User: An arginine in a loop of this Bacteroidota thioesterase sits between a tryptophan and acidic side chains of an antibody Fv. How do mutations in the antibody change the fit?

The target: MVKYVNKIRVRYNETDKMGIVYHGNYAVYFEASRLEMLRSRGLSYREMEEMGVMLPVAELKVKYIKSAYYDDVLDVEVTLRQKPSVRVLFDYSITNQNGELVATGSVTLACVDAVTRRPCRAPEYFLKCFPEFE

The starting Fv: VH: EVKLQESGGGLVQPGGSMKLSCVASGFTFSEYWMSWVRQSPEKGLEWVAEIGTKMFNYATHYAESVKGKFIISRDDSKSRLYLQMNSLRAEDTGIYYCVLTSLEDDIFEYWGQGTSVTVSS VL: DIQLTQSPAFMAASPGEKVTITCSVSSSIKTEKLHWYQQKSETSPKPWIYGTSNLASGVPVRFSGSGSGTSYSLTISSMEAEDAATYYCQQTSTVPITFGGGTKLEIK

The predicted pose of the binder on its target:
């Protein structure tokens, strides 16, 4: 498995009237963090789409454990669980600046051929960015 | 061991309807795309239709020759694949195969023994 | 639609002969999207070669595949009696998925 930590500071527009992060924003935090993990390996969704591979989300799970507040600094730990194949599996763990667990989650992405719209194997240029699996 | 068994074929008059069934075992049926392929002496092997999994919202694709006439469907709880064939014509005559499609390599990995469909007056 | 033309439609070969079957594709495709199937009389097709050159499980090493773009081939380095069958190429690059017309290979 491969891990990456993305730091996010909670902004006012991500919170409700009581300064608590609106639950839907955890999905946004997950997405932003996996994109940063991929960029750290020299890979972007835009480049993959230009090469004919789409990565739609097939499943999103979030478990809310403790509230996060405006101006909190969240450590979003992204784990690429296993070697990508037709599926790309990400796990998430979010802790606040005090080391307290805020949320966990998982995202399953499907590799999809942009022309046929059928499932496809994760492309070789993706796999080469994660040599830890070989 | 993967097993695919087709049934429901036979003789039918032009304009008639028929429903083919395929029972699957030896693998997790709900995780695989499934296809129907037919074979005739005149046209050889001809892909007919495919259906995706729940992850793909059960997306379907059809050959142009059967679009609007045939309906592919699946019942994951019973591990069954179906093909409803309507407005049948002589050119729909052939052996119909239930096919398991590899997700990684696109190959038609396992084929049933086929069920014969004859459209004749 | 992508059309596949196999050549020859029929051939016979003696034991030990080298056999080459070709598949011409109407538009260029990626090598990962061209596959071959073997079908014997009264049976269903079996995967034989996938992604142009990868042998399916149980396929003898005397079989090989090659090609790119619009031109692909299946080769048997030394014909054996059990290799008598019809061979089909297939493309999975676009929908509709299409097959070649087949090459019937007999043993002399």
């Amino acid at each position: 498995m491969v891990k990456y930590v993305n730091k996010i500071r909670v902004r006012y527009n991500e919170t409700d009237k009581m300064g608590i992060v609106y639950h839907g924003n955890y999905a946004v935090y997950f997405e932003a963090s996996r994109l940063e993990m991929l960029r750290s390996r020299g890979l972007s969704y835009r480049e993959m789409e230009e090469m004919g591979v789409m990565l739609p989300v097939a499943e999103l799970k979030v478990k809310y454990i403790k509230s996060a507040y405006y101006d909190d600094v969240l450590d979003v730990e992204v784990t690429l669980r296993q070697k990508p194949s037709v599926r790309v599996l990400f796990d998430y763990s979010i802790t606040n600046q005090n080391g307290e667990l805020v949320a966990t989650g998982s995202v399953t992405l499907a590799c999809v051929d942009a022309v046929t719209r059928r499932p496809c194997r994760a492309p070789e240029y993706f796999l080469k960015c994660f040599p830890e699996f070989e | 061991e993967v097993k695919l068994q087709e049934s429901g074929g036979g003789l039918v008059q032009p304009g008639g309807s028929m429903k083919l069934s395929c029972v699957a075992s030896g693998f997790t049926f709900s995780e695989y795309w499934m296809s129907w392929v037919r074979q005739s002496p005149e046209k050889g092997l001809e892909w007919v239709a495919e259906i995706g999994t729940k992850m793909f919202n059960y997306a379907t694709h059809y050959a142009e020759s059967v679009k609007g006439k045939f309906i592919i469907s699946r019942d994951d709880s019973k591990s069954r694949l179906y093909l409803q064939m309507n407005s049948l014509r002589a050119e729909d005559t052939g052996i119909y195969y239930c096919v398991l499609t590899s997700l990684e390599d696109d190959i038609f990995e396992y084929w049933g023994q086929g069920t014969s469909v004859t459209v004749s007056s | 639609d992508i059309q596949l033309t196999q050549s020859p439609a029929f051939m016979a070969a003696s034991p030990g002969e080298k056999v080459t079957i070709t598949c011409s594709v109407s538009s260029s495709i990626k090598t990962e999207k061209l596959h071959w199937y073997q079908q014997k009389s009264e049976t269903s097709p079996k995967p034989w070669i996938y992604g142009t050159s990868n042998l399916a499980s149980g396929v003898p090493v005397r079989f090989s595949g090659s090609g790119s773009g619009t031109s692909y081939s299946l080769t048997i380095s030394s014909m054996e009696a059990e290799d008598a069958a019809t061979y089909y190429c297939q493309q999975t690059s676009t929908v509709p998925i299409t097959f070649g017309g087949g090459t019937k290979l007999e043993i002399k």

Advisor: The structures and binding changes here all come from computation, not experiment. Numbering runs sequentially along each chain. That arginine is the target's R118, and each step is compared with the baseline, the best design so far.

User: What does heavy-chain M55->W do? This CDR-H2 methionine rests on the target's A58, R87 and A110.

Advisor: The rank is about the same. Tryptophan keeps only A58, so its extra bulk apparently buys nothing. The baseline stands.

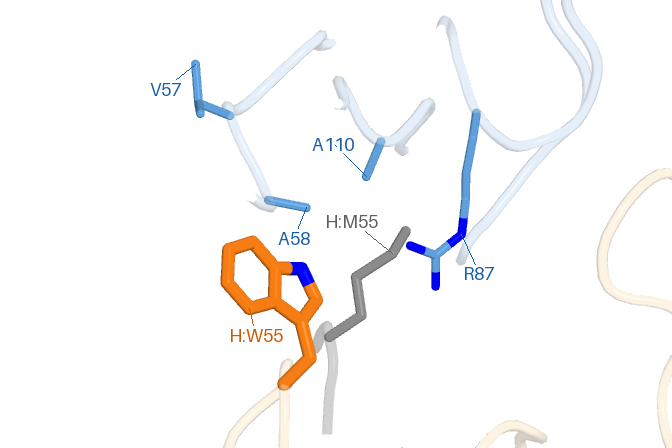
Heavy-chain M55->W, with the old side chain gray, the new one orange and target V57, A58, R87 and A110 blue. Here and below, any dashes link polar atoms that lie close in one sampled model; the text counts only contacts that most of the models share.

User: And heavy-chain E50->A + light-chain S93->D? E50 forms a salt bridge with target R118, while S93 grazes target V115 and T116.

Advisor: The pair ranks lower and is dropped. No reliable pose emerges. Losing the charge partner of R118 is a plausible cause, though this step cannot separate the mutations.

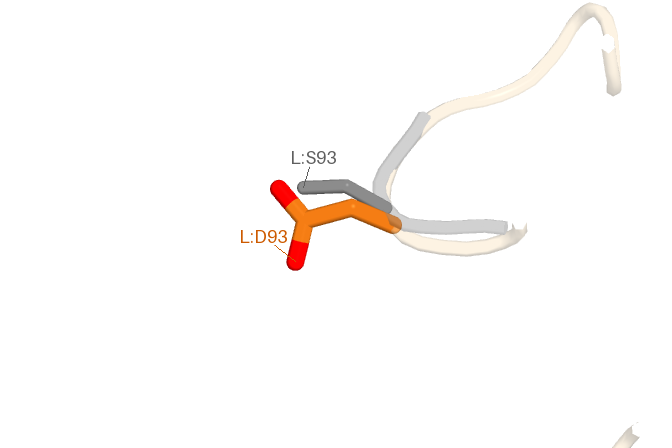
Light-chain S93->D, overlaid on the earlier pose, with no target residue near enough to draw.

User: Heavy-chain F56 lies against target A110, V112 and P119. What about F56->L?

Advisor: Leucine ranks lower, so F56 stays. The pose is uncertain, but a smaller, branched side chain probably covers this nonpolar patch less well than a flat ring.

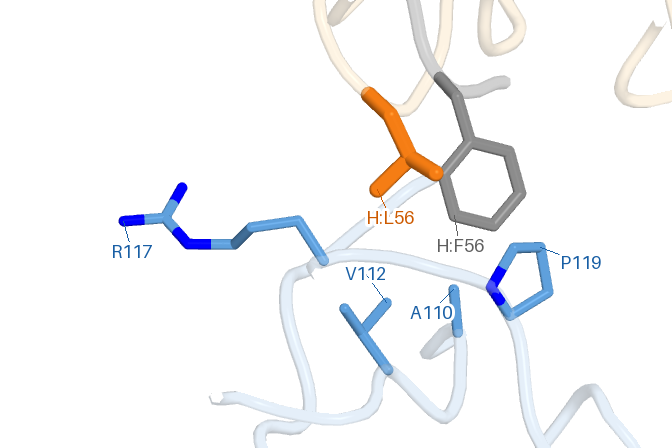
Heavy-chain F56->L beside target A110, V112, R117 and P119.

User: How about heavy-chain M55->F + I107->L? M55 meets target A58, R87 and A110, and I107, in CDR-H3, has no lasting contact.

Advisor: This ranks higher and becomes the baseline. F55 sits on target P56, A58 and A110, and neighboring F56 gains target R117 and R118. L107 still makes no consistent contact. A phenyl ring may suit that proline and alanine surface, but neither mutation can be credited alone.

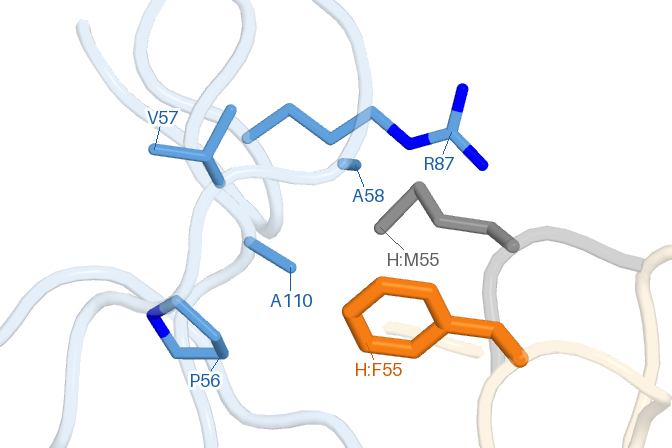
Heavy-chain M55->F among target P56, V57, A58, R87 and A110.

User: What of light-chain S93->D by itself, replacing the serine that brushes target V115 and T116?

Advisor: The rank hardly moves, and the serine stays. D93 finds no stable partner. Light-chain V95 gains contact with target R118, while light-chain K33 loses its salt bridge to target D113. Although the baseline differs, this points to E50->A as the earlier pair's problem.

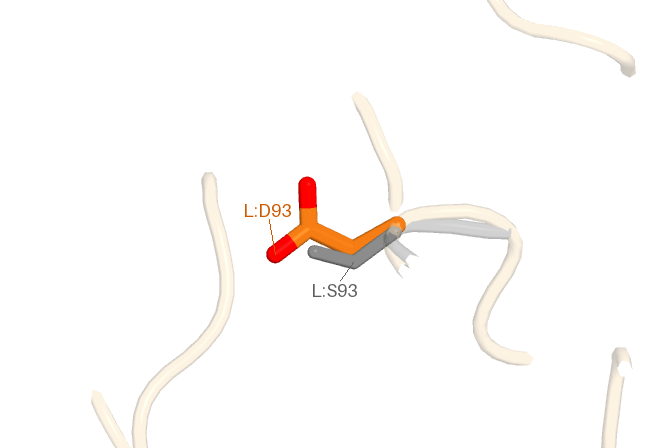
Light-chain S93->D, with the old binder overlaid on the new pose and no target residue near enough to draw.

User: Heavy-chain D105, in CDR-H3, makes a salt bridge with target R121. How does D105->S fare?

Advisor: It ranks far lower and is discarded. The complex cannot be placed with confidence. Serine is short and neutral, so the lost charge pairing is the likely reason.

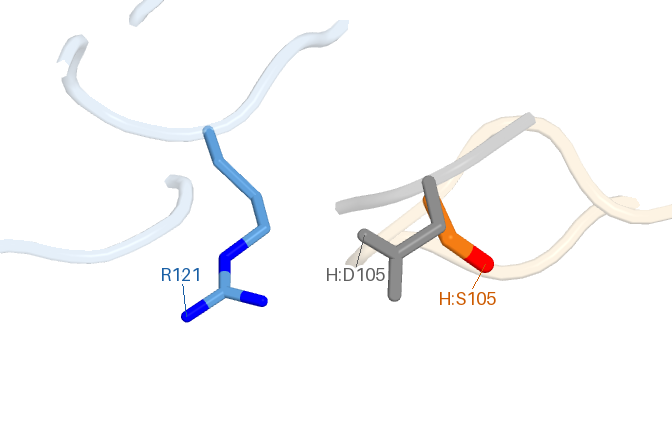
Heavy-chain D105->S next to target R121.

User: And heavy-chain W33->L? This CDR-H1 tryptophan presses against target R118 and P119.

Advisor: Far lower, so W33 remains. There is no dependable pose to inspect. An indole offers a broad aromatic face to arginine and proline, which leucine presumably cannot match.

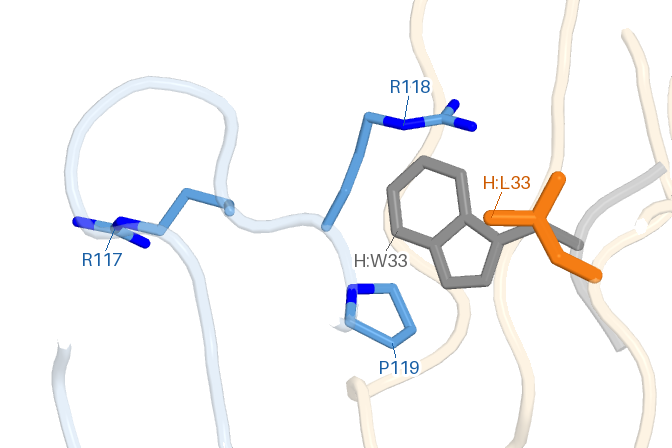
Heavy-chain W33->L near target R117, R118 and P119.

User: What happens with heavy-chain D105->T + light-chain S93->Y? The aspartate pairs with target R121, and the serine skims target V115 and T116.

Advisor: Together they rank far lower and are set aside, with the binding mode unresolved. Threonine, like serine, removes the charge facing R121. That could explain the drop, though the tyrosine may contribute.

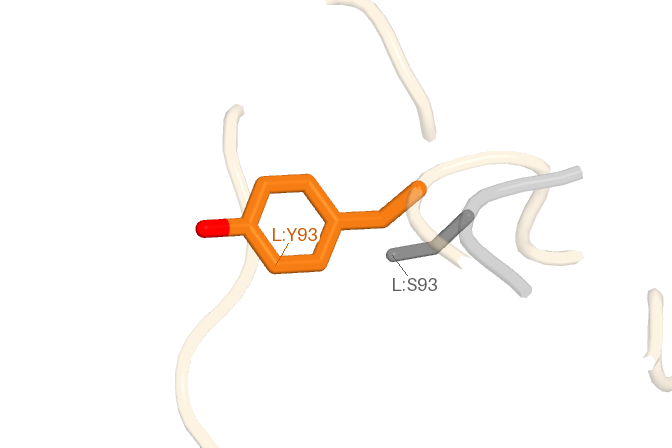
Light-chain S93->Y, with no target residue near enough to draw.

User: Suppose heavy-chain W33, on target R118 and P119, is changed by W33->R?

Advisor: That design ranks far lower, leaving the baseline intact. Its pose is unreliable. The aromatic face is gone again, and the added positive charge may also repel R118.

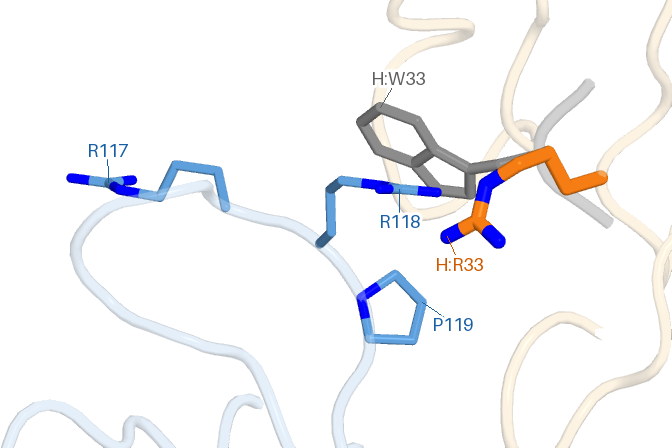
Heavy-chain W33->R near target R117, R118 and P119.

User: Light-chain I97, in CDR-L3, also touches target R118. What does I97->E do?

Advisor: It ranks about level and is not kept. E97 forms a salt bridge with R118, while the one between light-chain K33 and target D113 disappears. The new pairing may merely offset that loss and the cost of removing water from a carboxylate.

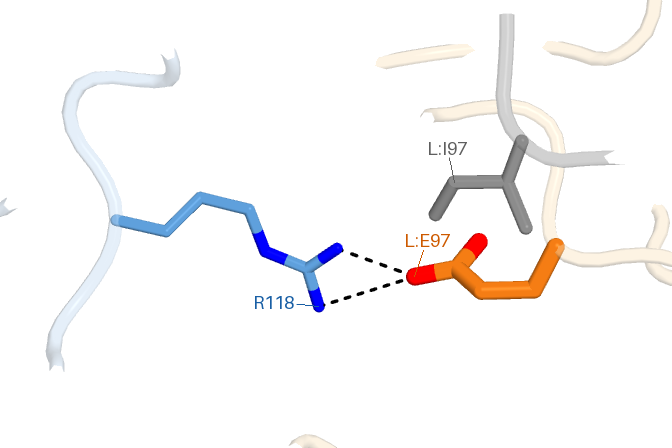
Light-chain I97->E beside target R118.

User: And heavy-chain W33->E + F56->R? W33 covers target R118 and P119, and F56 touches both, plus target V112 and R117.

Advisor: The combination ranks far lower and is dropped. No convincing pose is predicted. The blame cannot be divided, but both rings around P119 are gone, and an acid at position 33 evidently does not rescue the design.

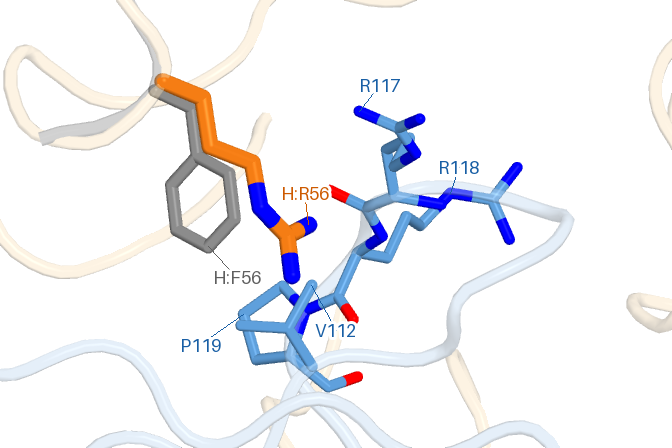
Heavy-chain F56->R, overlaid on the earlier pose, with target V112, R117, R118 and P119.

User: Heavy-chain F55 rests on target P56, A58 and A110. What about F55->V?

Advisor: Valine ranks far lower, so F55 stays. The placement is uncertain, but valine is probably too short to reach a surface that methionine, tryptophan and phenylalanine all touch.

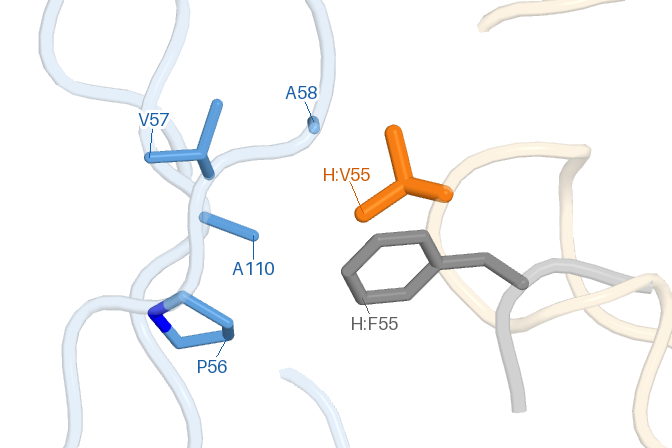
Heavy-chain F55->V facing target P56, V57, A58 and A110.

User: How does heavy-chain D106->Q fare? D106 starts out paired with target R118, but in this baseline only grazes it and P119.

Advisor: It ranks higher, giving a new baseline. Q106 lies against R118 and hydrogen-bonds to the backbone of P119. Heavy-chain L103 also picks up P119, though the bridge from light-chain K33 to target D113 is lost. Glutamine is longer and can donate a hydrogen bond, which probably serves better than a charge making little contact.

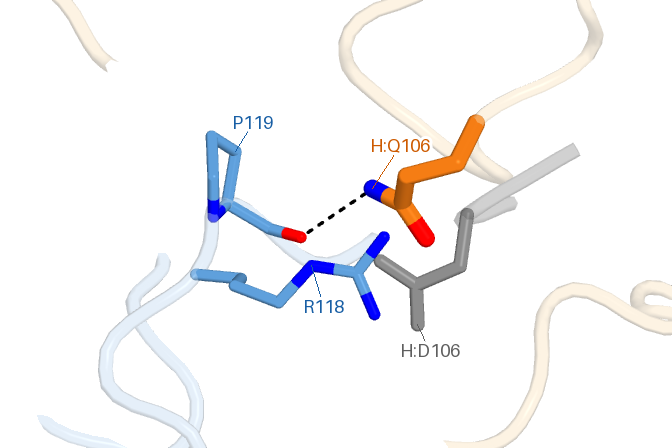
Heavy-chain D106->Q beside target R118 and P119.

User: And light-chain P96->Q? This CDR-L3 proline has no persistent contact with the target.

Advisor: The mutant ranks higher and takes over as the baseline. Q96 makes no steady contact either. However, light-chain T94 gains a backbone hydrogen bond to target R118, light-chain V95 meets target T116, and heavy-chain E50 settles against R118. Removing the proline may let the loop adjust, an indirect effect the contacts cannot confirm.

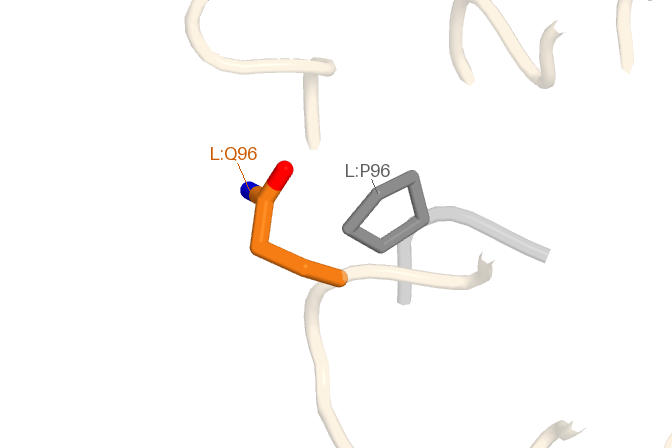
Light-chain P96->Q, with no target residue near enough to draw.

User: Which design is best overall?

Advisor: The one carrying heavy-chain M55->F + D106->Q + I107->L and light-chain P96->Q. It ranks far higher than the start, and its predicted interface is moderately confident.

Its sequence: VH: EVKLQESGGGLVQPGGSMKLSCVASGFTFSEYWMSWVRQSPEKGLEWVAEIGTKFFNYATHYAESVKGKFIISRDDSKSRLYLQMNSLRAEDTGIYYCVLTSLEDQLFEYWGQGTSVTVSS VL: DIQLTQSPAFMAASPGEKVTITCSVSSSIKTEKLHWYQQKSETSPKPWIYGTSNLASGVPVRFSGSGSGTSYSLTISSMEAEDAATYYCQQTSTVQITFGGGTKLEIK

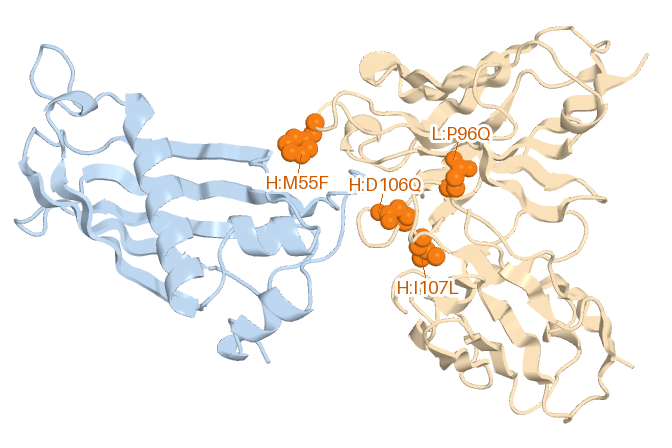
The final complex, with the target pale blue, the binder pale orange and the side chains that differ from the start as orange spheres.

User: So what does this target want from a binder?

Advisor: The predictions favor enclosing the target's R118 and P119, with aromatic rings at heavy-chain W33 and F56, an acid at heavy-chain E50, a hydrogen-bonding amide at heavy-chain Q106, and backbone hydrogen bonds from light-chain T94 and V95. Target R121 calls for negative charge, supplied by heavy-chain D105 alongside E104. The nonpolar patch at target P56, A58 and A110 suits a large hydrophobic side chain at heavy-chain 55, phenylalanine in the best design. Light-chain 96 does better as glutamine than as proline.

They disfavor replacing the rings at heavy-chain 33 and 56, shrinking heavy-chain 55 to valine, or neutralizing D105 and probably E50. Extra acids at light-chain 93 or 97 bring no predicted gain, even when one forms a new salt bridge.